# Fitting a helix to an FtsQ-type POTRA domain-containing protein

How does a helix cover a surface that is part oily, part charged and part bare backbone? This site on an FtsQ-type POTRA domain-containing protein from Actinomycetota poses that problem: nonpolar side chains from a helix and nearby loops lie beside a strand, with charged residues at the margins. The binder is a 77-residue miniprotein.

Target sequence: MAYILGWSPLLTVQDVQVFGAPDSQSASEIKNQSNIVEGEKLARLEPRVTQQLLEKNSWIKSVKVSRNWLSRKVDIRITARSPIAKLGDRYVDLEGRVFTAQESLKLTLPTLKAPTLSAQEFAIGLLVSLPPEIRRELRVLEAENRNSATLTLHNSRTGSPRTFTVIWGDESALDFKVKVYKALLELPENKKVSLLDLSAPHAPIVK

Starting binder sequence: PTPDEMLESFIQDPYLKRLYDFIMEHPQYRRFNDTVMAAGRNGLLTPKEFKRNLNAVFIVGEISMLDWKEEHGLPHN

Folding the sequences together gives this model.
């Protein structure tokens, strides 16, 4: 009896549950996309194949599919990507992956603007490379090309909230630009600065 | 105050004096100071703008000095 149940072709899927989906509609869509139906033989399931199939959804970072041979339940556990910026209709995560959300996200996120794929790749790379303290203050990152990035920042953590522009330039000397940025903006004399040009970081312009 | 008077006021601080001496002894760092001072002397900057950019000269100079000392295995201070 116990051996037959363990090997029985009669062991069938009793239930499929999706965890980690952002809403019930997304959960139903994932369940349908899995091609796992109640009543099919549990032994015929291929969890890794199902995981790879579901991971084709750009908004999904990872999937874990597991089956319980005693309860005959199948669990589909989704890890969704976490956006750090908007890129037109799409989003970017901290890994630099561009994805489409299942529904419009109601998060306040910075906007990336880039007119070409090359500028877009540069903007994403810069965004991911920025220290968290700068990224938290970011409102807009605009890259006209690989040599011309401009940041719009809002800093509310000091006693004088401010919105200001940083002309970042290209990807070079990131560590030095960050050091200069932090040191200049900590000065009391600079709390009303509207522009910081770091494109030539050894001769910055402060306005 | 004139740009020269403001610079003189900065270097009353002994630390800023040593930093200024380092900047002026190293041509690769001196260029930024000379540019800001020239702009100030020629009336291209308001007094507030000049002070902001003079602050930038010393900040960039300090970062550069510390990087230079680390590159040459020298102590900071």
């Amino acid at each position: 009896m116990a051996y037959i149940l363990g090997w029985s072709p009669l062991l069938t899927v009793q239930d499929v549950q999706v965890f980690g989906a952002p809403d019930s509609q997304s959960a139903s869509e994932i369940k349908n996309q899995s091609n796992i139906v109640e009543g099919e033989k549990l032994a015929r399931l291929e969890p890794r194949v199902t995981q790879q199939l579901l991971e084709k959804n750009s908004w999904i970072k990872s999937v874990k599919v597991s089956r319980n041979w005693l309860s005959r339940k199948v669990d589909i556990r989704i890890t969704a990507r976490s956006p750090i910026a908007k890129l037109g209709d799409r989003y970017v995560d901290l890994e630099g992956r561009v994805f489409t959300a299942q529904e419009s996200l109601k998060l306040t996120l910075p906007t990336l603007k880039a007119p070409t794929l090359s500028a877009q790749e540069f903007a994403i790379g810069l965004l991911v490379s920025l220290p968290p303290e700068i990224r938290r203050e970011l409102r807009v990152l605009e890259a006209e090309n690989r040599n011309s990035a401009t940041l719009t920042l809002h800093n509310s953590r000091t006693g004088s909230p401010r919105t200001f522009t940083v002309i970042w330039g290209d990807e070079s000397a990131l560590d030095f630009k960050v050091k200069v940025y932090k040191a200049l903006l900590e000065l009391p004399e600079n709390k009303k600065v509207s522009l910081l040009d770091l494109s030539a970081p050894h001769a910055p312009i402060v306005k | 105050p004139t740009p020269d008077e403001m610079l003189e006021s900065f270097i009353q601080d002994p630390y800023l004096k040593r930093l200024y001496d380092f900047i002026m002894e190293h041509p690769q760092y001196r260029r930024f100071n000379d540019t800001v001072m020239a702009a100030g002397r020629n009336g291209l900057l308001t007094p507030k703008e000049f002070k902001r950019n003079l602050n930038a000269v010393f900040i960039v100079g300090e970062i550069s000095m510390l990087d230079w000392k680390e590159e040459h295995g020298l102590p900071h201070n």

All structures and binding effects here are model predictions, and experiments might show otherwise.

Most starting contacts come from the binder's fourth helix. Its Ile59, Val60 and Ile63 cover a patch that includes target Phe176, Val180 and Leu184, while its Lys51 and Asp67 form salt bridges with target Glu189 and Lys179, respectively. Each candidate makes substitutions in the template, meaning the best binder so far, and is compared with it.

## Asparagine 53 to leucine and alanine 56 to phenylalanine

For asparagine 53 to leucine with alanine 56 to phenylalanine, the predicted outcome is a large loss of affinity. In the template, Asn53 hydrogen-bonds to the backbone of target Val206, and Ala56 just grazes target Leu184, Pro204 and Val206. The candidate cannot be placed reliably. Leucine's side chain cannot make that bond, and phenylalanine may be too bulky, so either could be responsible.

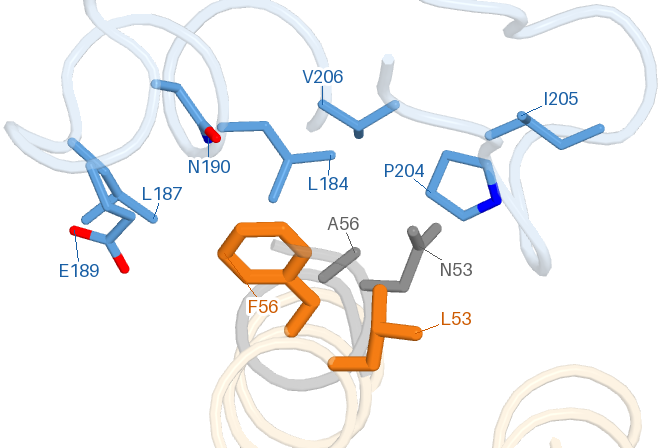
Asparagine 53 to leucine and alanine 56 to phenylalanine, with old side chains gray, new ones orange, and target residues, including Leu184 and Val206, blue. In every panel, a dashed line is a polar contact in that particular model; the text counts only contacts that most of the models share.

## Aspartate 67 to tryptophan

Predicted affinity after aspartate 67 to tryptophan is greatly reduced. Asp67, on the fourth helix, pairs with target Lys179, and with tryptophan no dependable complex emerges. Losing the charge, adding a large ring, or both may explain this.

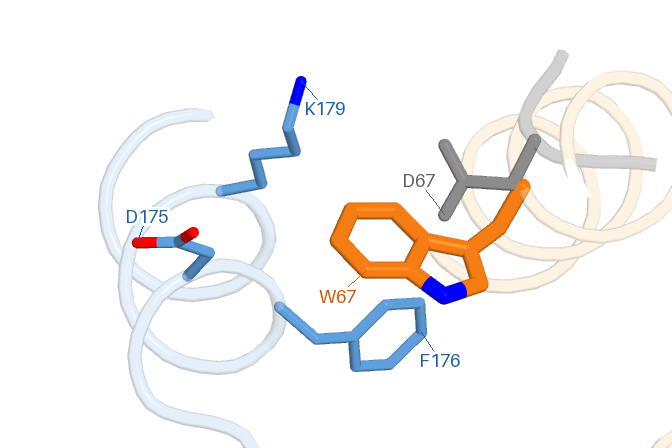
Aspartate 67 to tryptophan beside target Asp175, Phe176 and Lys179.

## Asparagine 55 to leucine and isoleucine 59 to valine

Asparagine 55 to leucine is evaluated with isoleucine 59 to valine, and the candidate is predicted to bind more tightly than the template. Leu55 keeps asparagine's contact with target Leu187 and adds Glu189. Val59 touches only target Leu184, where isoleucine also reaches Ala183 and Leu187. A nonpolar partner plausibly suits Leu187, though neither substitution is tested alone. Both carry forward.

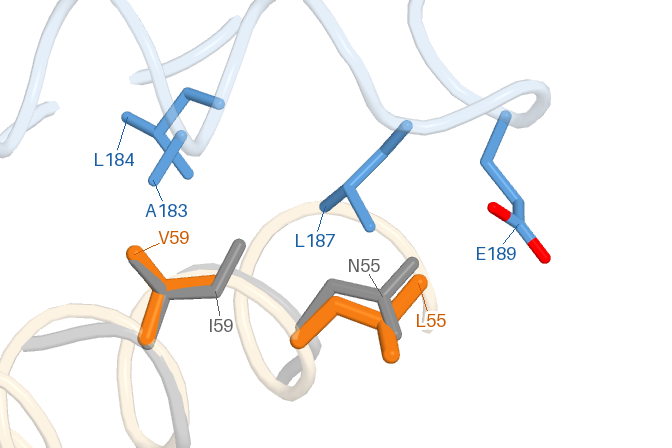
Asparagine 55 to leucine and isoleucine 59 to valine near target Leu184, Leu187 and Glu189.

## Arginine 52 to histidine

What arginine 52 to histidine does, basically, is reduce predicted binding. Either residue at this fourth-helix position hydrogen-bonds to the backbone of target Glu189. However, binder Lys51 loses its salt bridge to Glu189, and binder Asn53 its bond to target Val206, suggesting that histidine unsettles its neighbors.

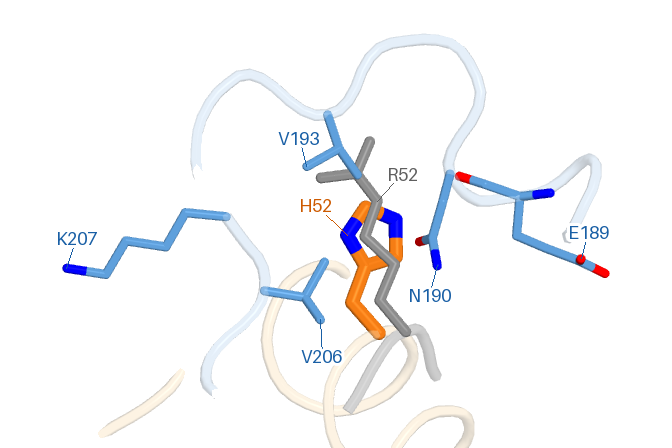
Arginine 52 to histidine near target Glu189, Val193 and Val206.

## Valine 60 to glutamine

For valine 60 to glutamine, the predicted outcome is a loss of affinity. Val60 rests against target Phe176, Val180, His202 and Pro204, while glutamine keeps only the last two. Binder Tyr29 and Ser64 gain contacts with His202, but these apparently cannot offset placing a polar amide by a nonpolar patch.

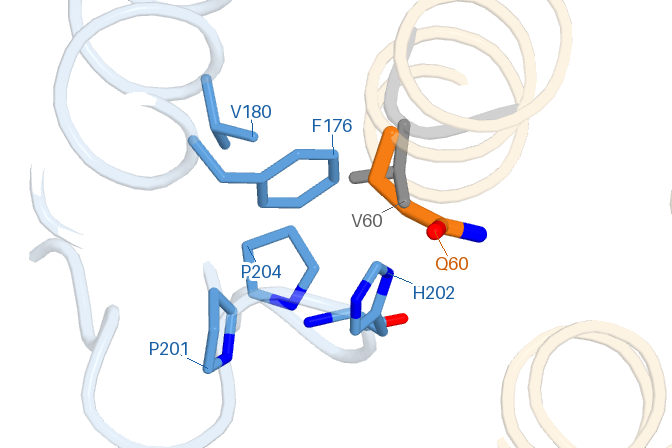
Valine 60 to glutamine among target Phe176, Val180, His202 and Pro204.

## Alanine 56 to leucine

Computed affinity after alanine 56 to leucine is sharply reduced. Alanine's light contact with target Leu184, Pro204 and Val206 could suggest room to fill, yet leucine yields no trustworthy bound structure. The helix probably passes too close to the target here for a larger side chain.

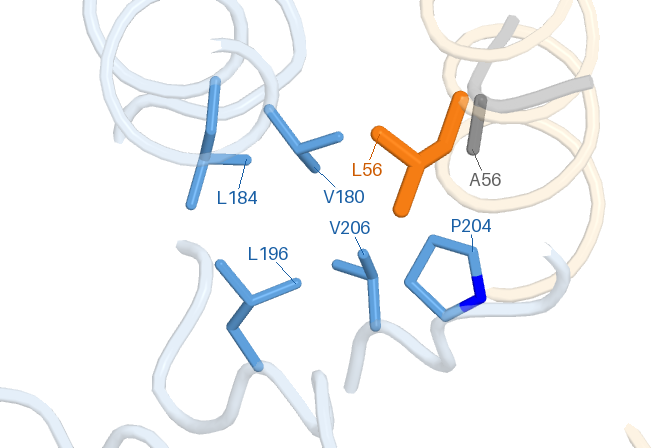
Alanine 56 to leucine facing target Leu184, Pro204 and Val206.

## Alanine 56 to methionine

With alanine 56 to methionine under evaluation, the candidate is predicted to bind far more loosely than the template. Methionine does reach target Val206, but binder Lys51 parts from target Glu189, and binder Leu55 from target Leu187. Even a flexible chain seems to wedge the surfaces apart.

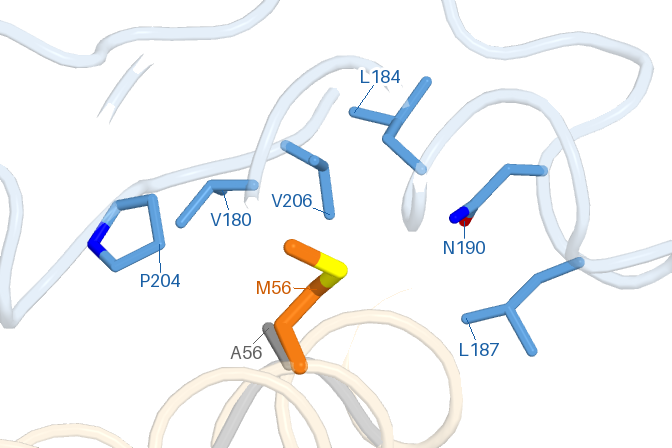
Alanine 56 to methionine near target Leu184, Leu187 and Val206.

## Tyrosine 29 to leucine

What tyrosine 29 to leucine does is boost predicted binding. Neither residue, on the binder's third helix, keeps a steady contact with the target, but neighboring Gln28 now lies against target His202. The benefit may be indirect, and the contacts do not fully explain it. Leu29 joins the template.

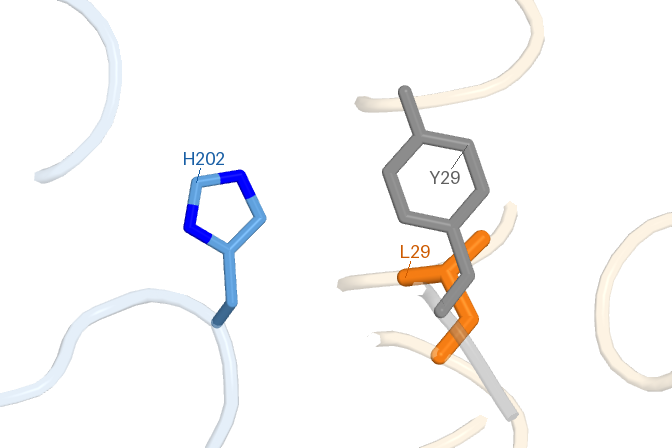
Tyrosine 29 to leucine, shown with target His202.

## Leucine 55 to arginine and isoleucine 63 to valine

For leucine 55 to arginine with isoleucine 63 to valine, the prediction is a large loss of affinity. Arg55 gives up target Leu187 and forms a salt bridge with Glu189, which loses its bonds to binder Lys51 and Arg52. Val63 keeps isoleucine's partners, and binder Gln28 and Val59 gain contacts. Competition for Glu189 or thinner nonpolar packing could be the cause, but the two substitutions cannot be separated.

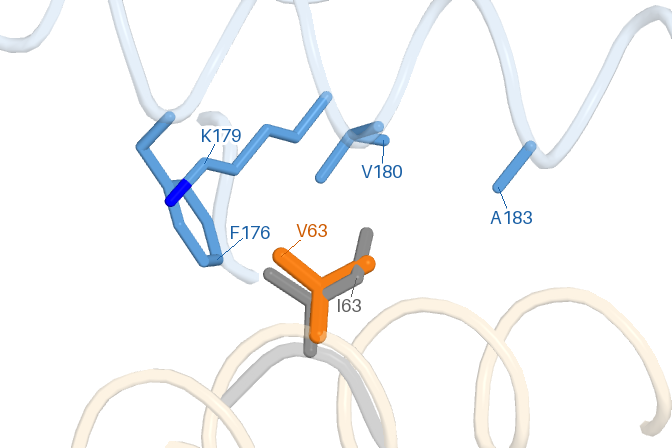
Isoleucine 63 to valine against target Phe176, Lys179 and Val180.

## Arginine 52 to aspartate and aspartate 67 to tyrosine

Expected affinity after arginine 52 to aspartate and aspartate 67 to tyrosine is much reduced. Asp52 still touches target Val206 but drops the backbone bond to Glu189, whose charge may repel it. Tyr67 trades the salt bridge for packing against target Phe176 and Lys179 and a hydrogen bond to Asp175. Binder Lys48 and Ala56 also gain contacts, so new contacts need not mean a better design.

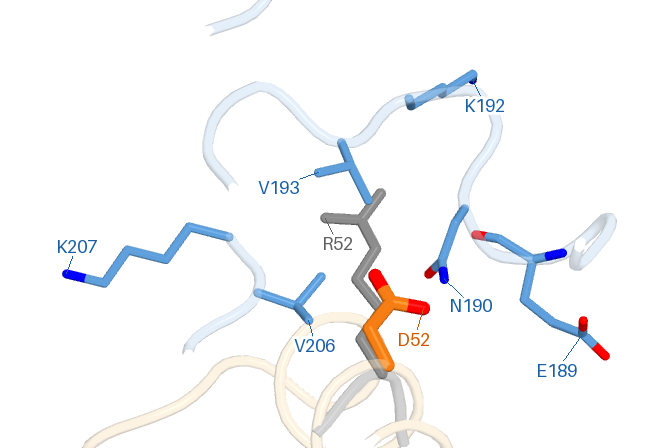
Arginine 52 to aspartate near target Glu189, Lys192 and Val206.

## Leucine 55 to histidine and valine 60 to threonine

Here leucine 55 to histidine and valine 60 to threonine are evaluated, giving a far looser predicted binder than the template. Its position on the target is uncertain. Both substitutions add polarity where the template covers nonpolar target residues, Leu187 for Leu55 and Phe176 and Val180 for Val60, so either may contribute.

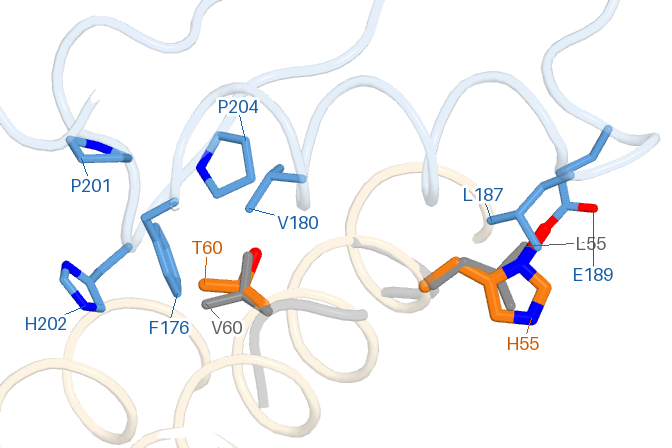
Leucine 55 to histidine and valine 60 to threonine with target Phe176, Val180 and Leu187.

## Arginine 52 to isoleucine

Basically, arginine 52 to isoleucine leaves predicted binding about as it was. Isoleucine keeps the contact with target Val206 without bonding to the Glu189 backbone. Neither that bond nor the positive charge appears essential. The template retains arginine.

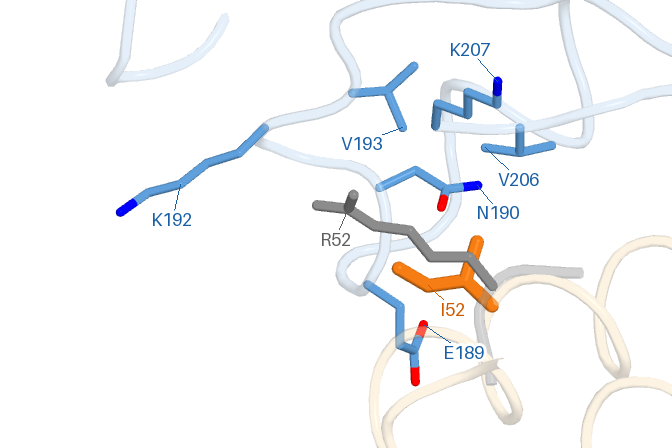
Arginine 52 to isoleucine near target Glu189, Val193 and Val206.

## Phenylalanine 32 to valine

For phenylalanine 32 to valine, the predicted outcome is essentially no change in affinity. From the third helix, Phe32 spans target His202, Ala203 and Pro204, whereas valine reaches only Ala203. The ring's wider coverage seems to add little, though it stays in the template.

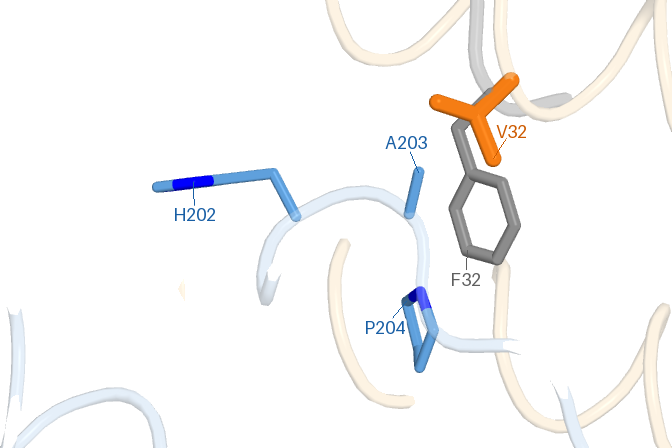
Phenylalanine 32 to valine beside target His202, Ala203 and Pro204.

## Arginine 52 to lysine

Modelled affinity after arginine 52 to lysine is about unchanged. Lysine lies against target Glu189 and Val206 without arginine's backbone bond, and its long hydrocarbon stem probably packs similarly. Arginine is again retained.

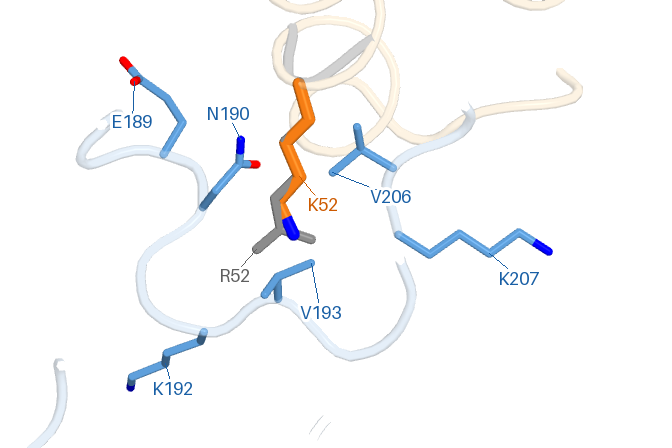
Arginine 52 to lysine near target Glu189 and Val206.

## Leucine 55 to isoleucine and valine 59 to methionine

Leucine 55 to isoleucine is evaluated alongside valine 59 to methionine, and the candidate is predicted to bind much more loosely than the template. Leu55 and Val59 ordinarily cover target Leu187 and Leu184, but no reliable arrangement is found for their replacements. Both remain nonpolar, which points to shape: altered branching at 55, extra length at 59, or both.

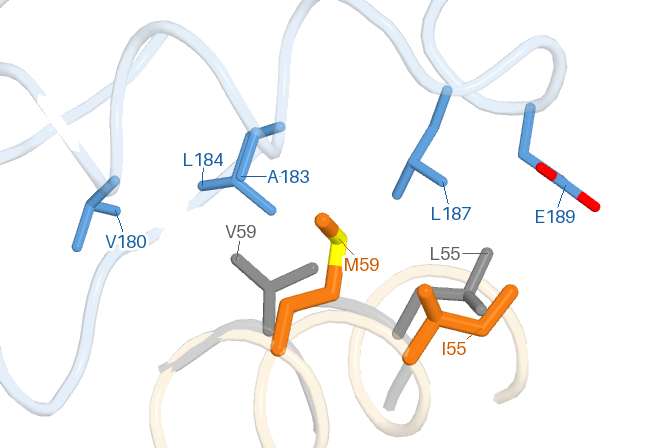
Leucine 55 to isoleucine and valine 59 to methionine near target Ala183, Leu184 and Leu187.

## Isoleucine 63 to leucine

What isoleucine 63 to leucine does is leave predicted binding roughly where it was. Both isomers contact Phe176, Lys179 and Val180 on the target helix, so this spot seems to accept either branching pattern. The template keeps Ile63.

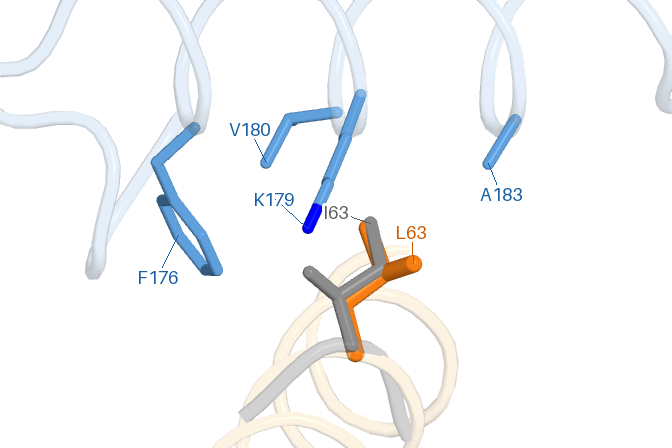
Isoleucine 63 to leucine against target Phe176, Lys179 and Val180.

## Arginine 52 to glutamate

For arginine 52 to glutamate, the predicted outcome is a large loss of affinity. Glutamate only skims target Glu189, Asn190 and Val206, giving up arginine's hydrogen bond and packing. Since neutral isoleucine is tolerated, repulsion from Glu189 is a likelier cause than the missing positive charge.

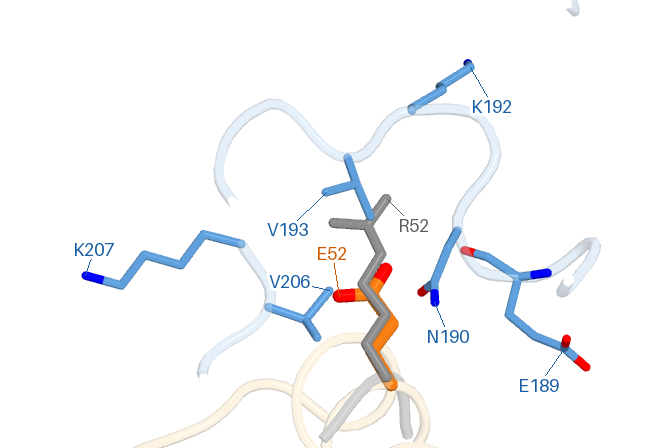
Arginine 52 to glutamate near target Glu189, Asn190 and Val206.

## Asparagine 53 to glutamine

Predicted affinity after asparagine 53 to glutamine is improved. Glutamine preserves the hydrogen bond to the backbone of target Val206, adds one to the backbone of Pro204 and leans on Ile205. One extra methylene apparently lets the amide engage the strand and adjoining loop more fully. The substitution is kept.

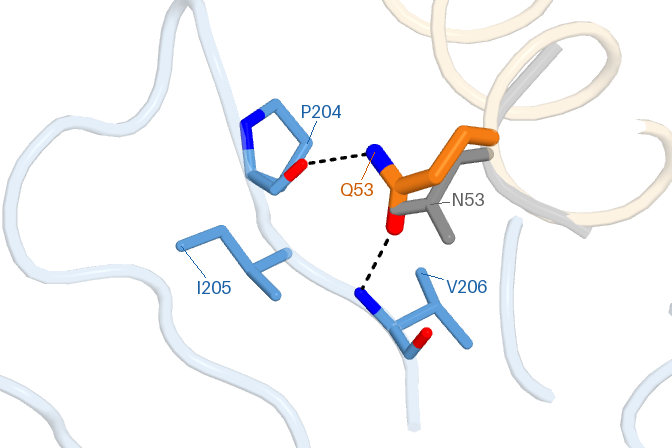
Asparagine 53 to glutamine along target Pro204, Ile205 and Val206.

## The resulting binder

The best design overall combines tyrosine 29 to leucine, asparagine 53 to glutamine, asparagine 55 to leucine and isoleucine 59 to valine. It is predicted to bind far better than the start, with a confidently modelled interface.

Final binder sequence: PTPDEMLESFIQDPYLKRLYDFIMEHPQLRRFNDTVMAAGRNGLLTPKEFKRQLLAVFVVGEISMLDWKEEHGLPHN

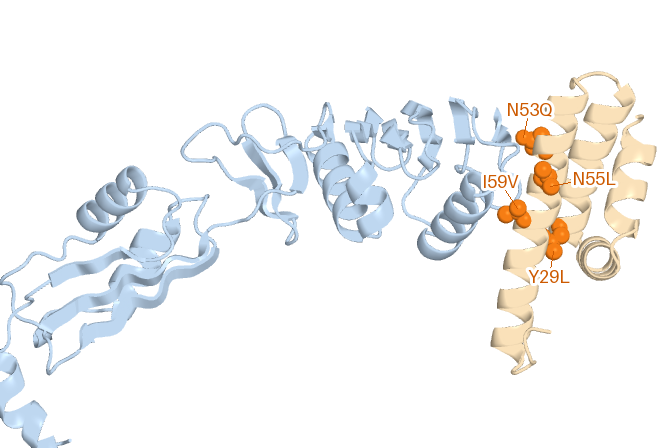
The whole final complex, with the target pale blue, the binder pale orange and side chains that differ from the start as orange spheres.

## What this target wants from a binder

The predictions favor a closely fitted nonpolar face on the fourth helix: Leu55 against target Leu187, Val59 against Ala183 and Leu184, Val60 against Val180 and Pro204, and isoleucine or leucine at 63 against Phe176 and Val180. Within that face, position 56 is best left as alanine, since every larger residue tried fares far worse.

Around it, they favor glutamine at 53 to bond with the target backbone, and the best design retains Lys51 and Asp67 opposite target Glu189 and Lys179. Binder position 52 accepts arginine, lysine or isoleucine, and position 32 phenylalanine or valine. Leucine is preferred to tyrosine at 29, probably indirectly.

They disfavor bulk at 56, negative charge or histidine at 52, glutamine at 60 and tryptophan at 67. Further changes at 55 and 59 also call for caution, although that evidence comes only from paired substitutions.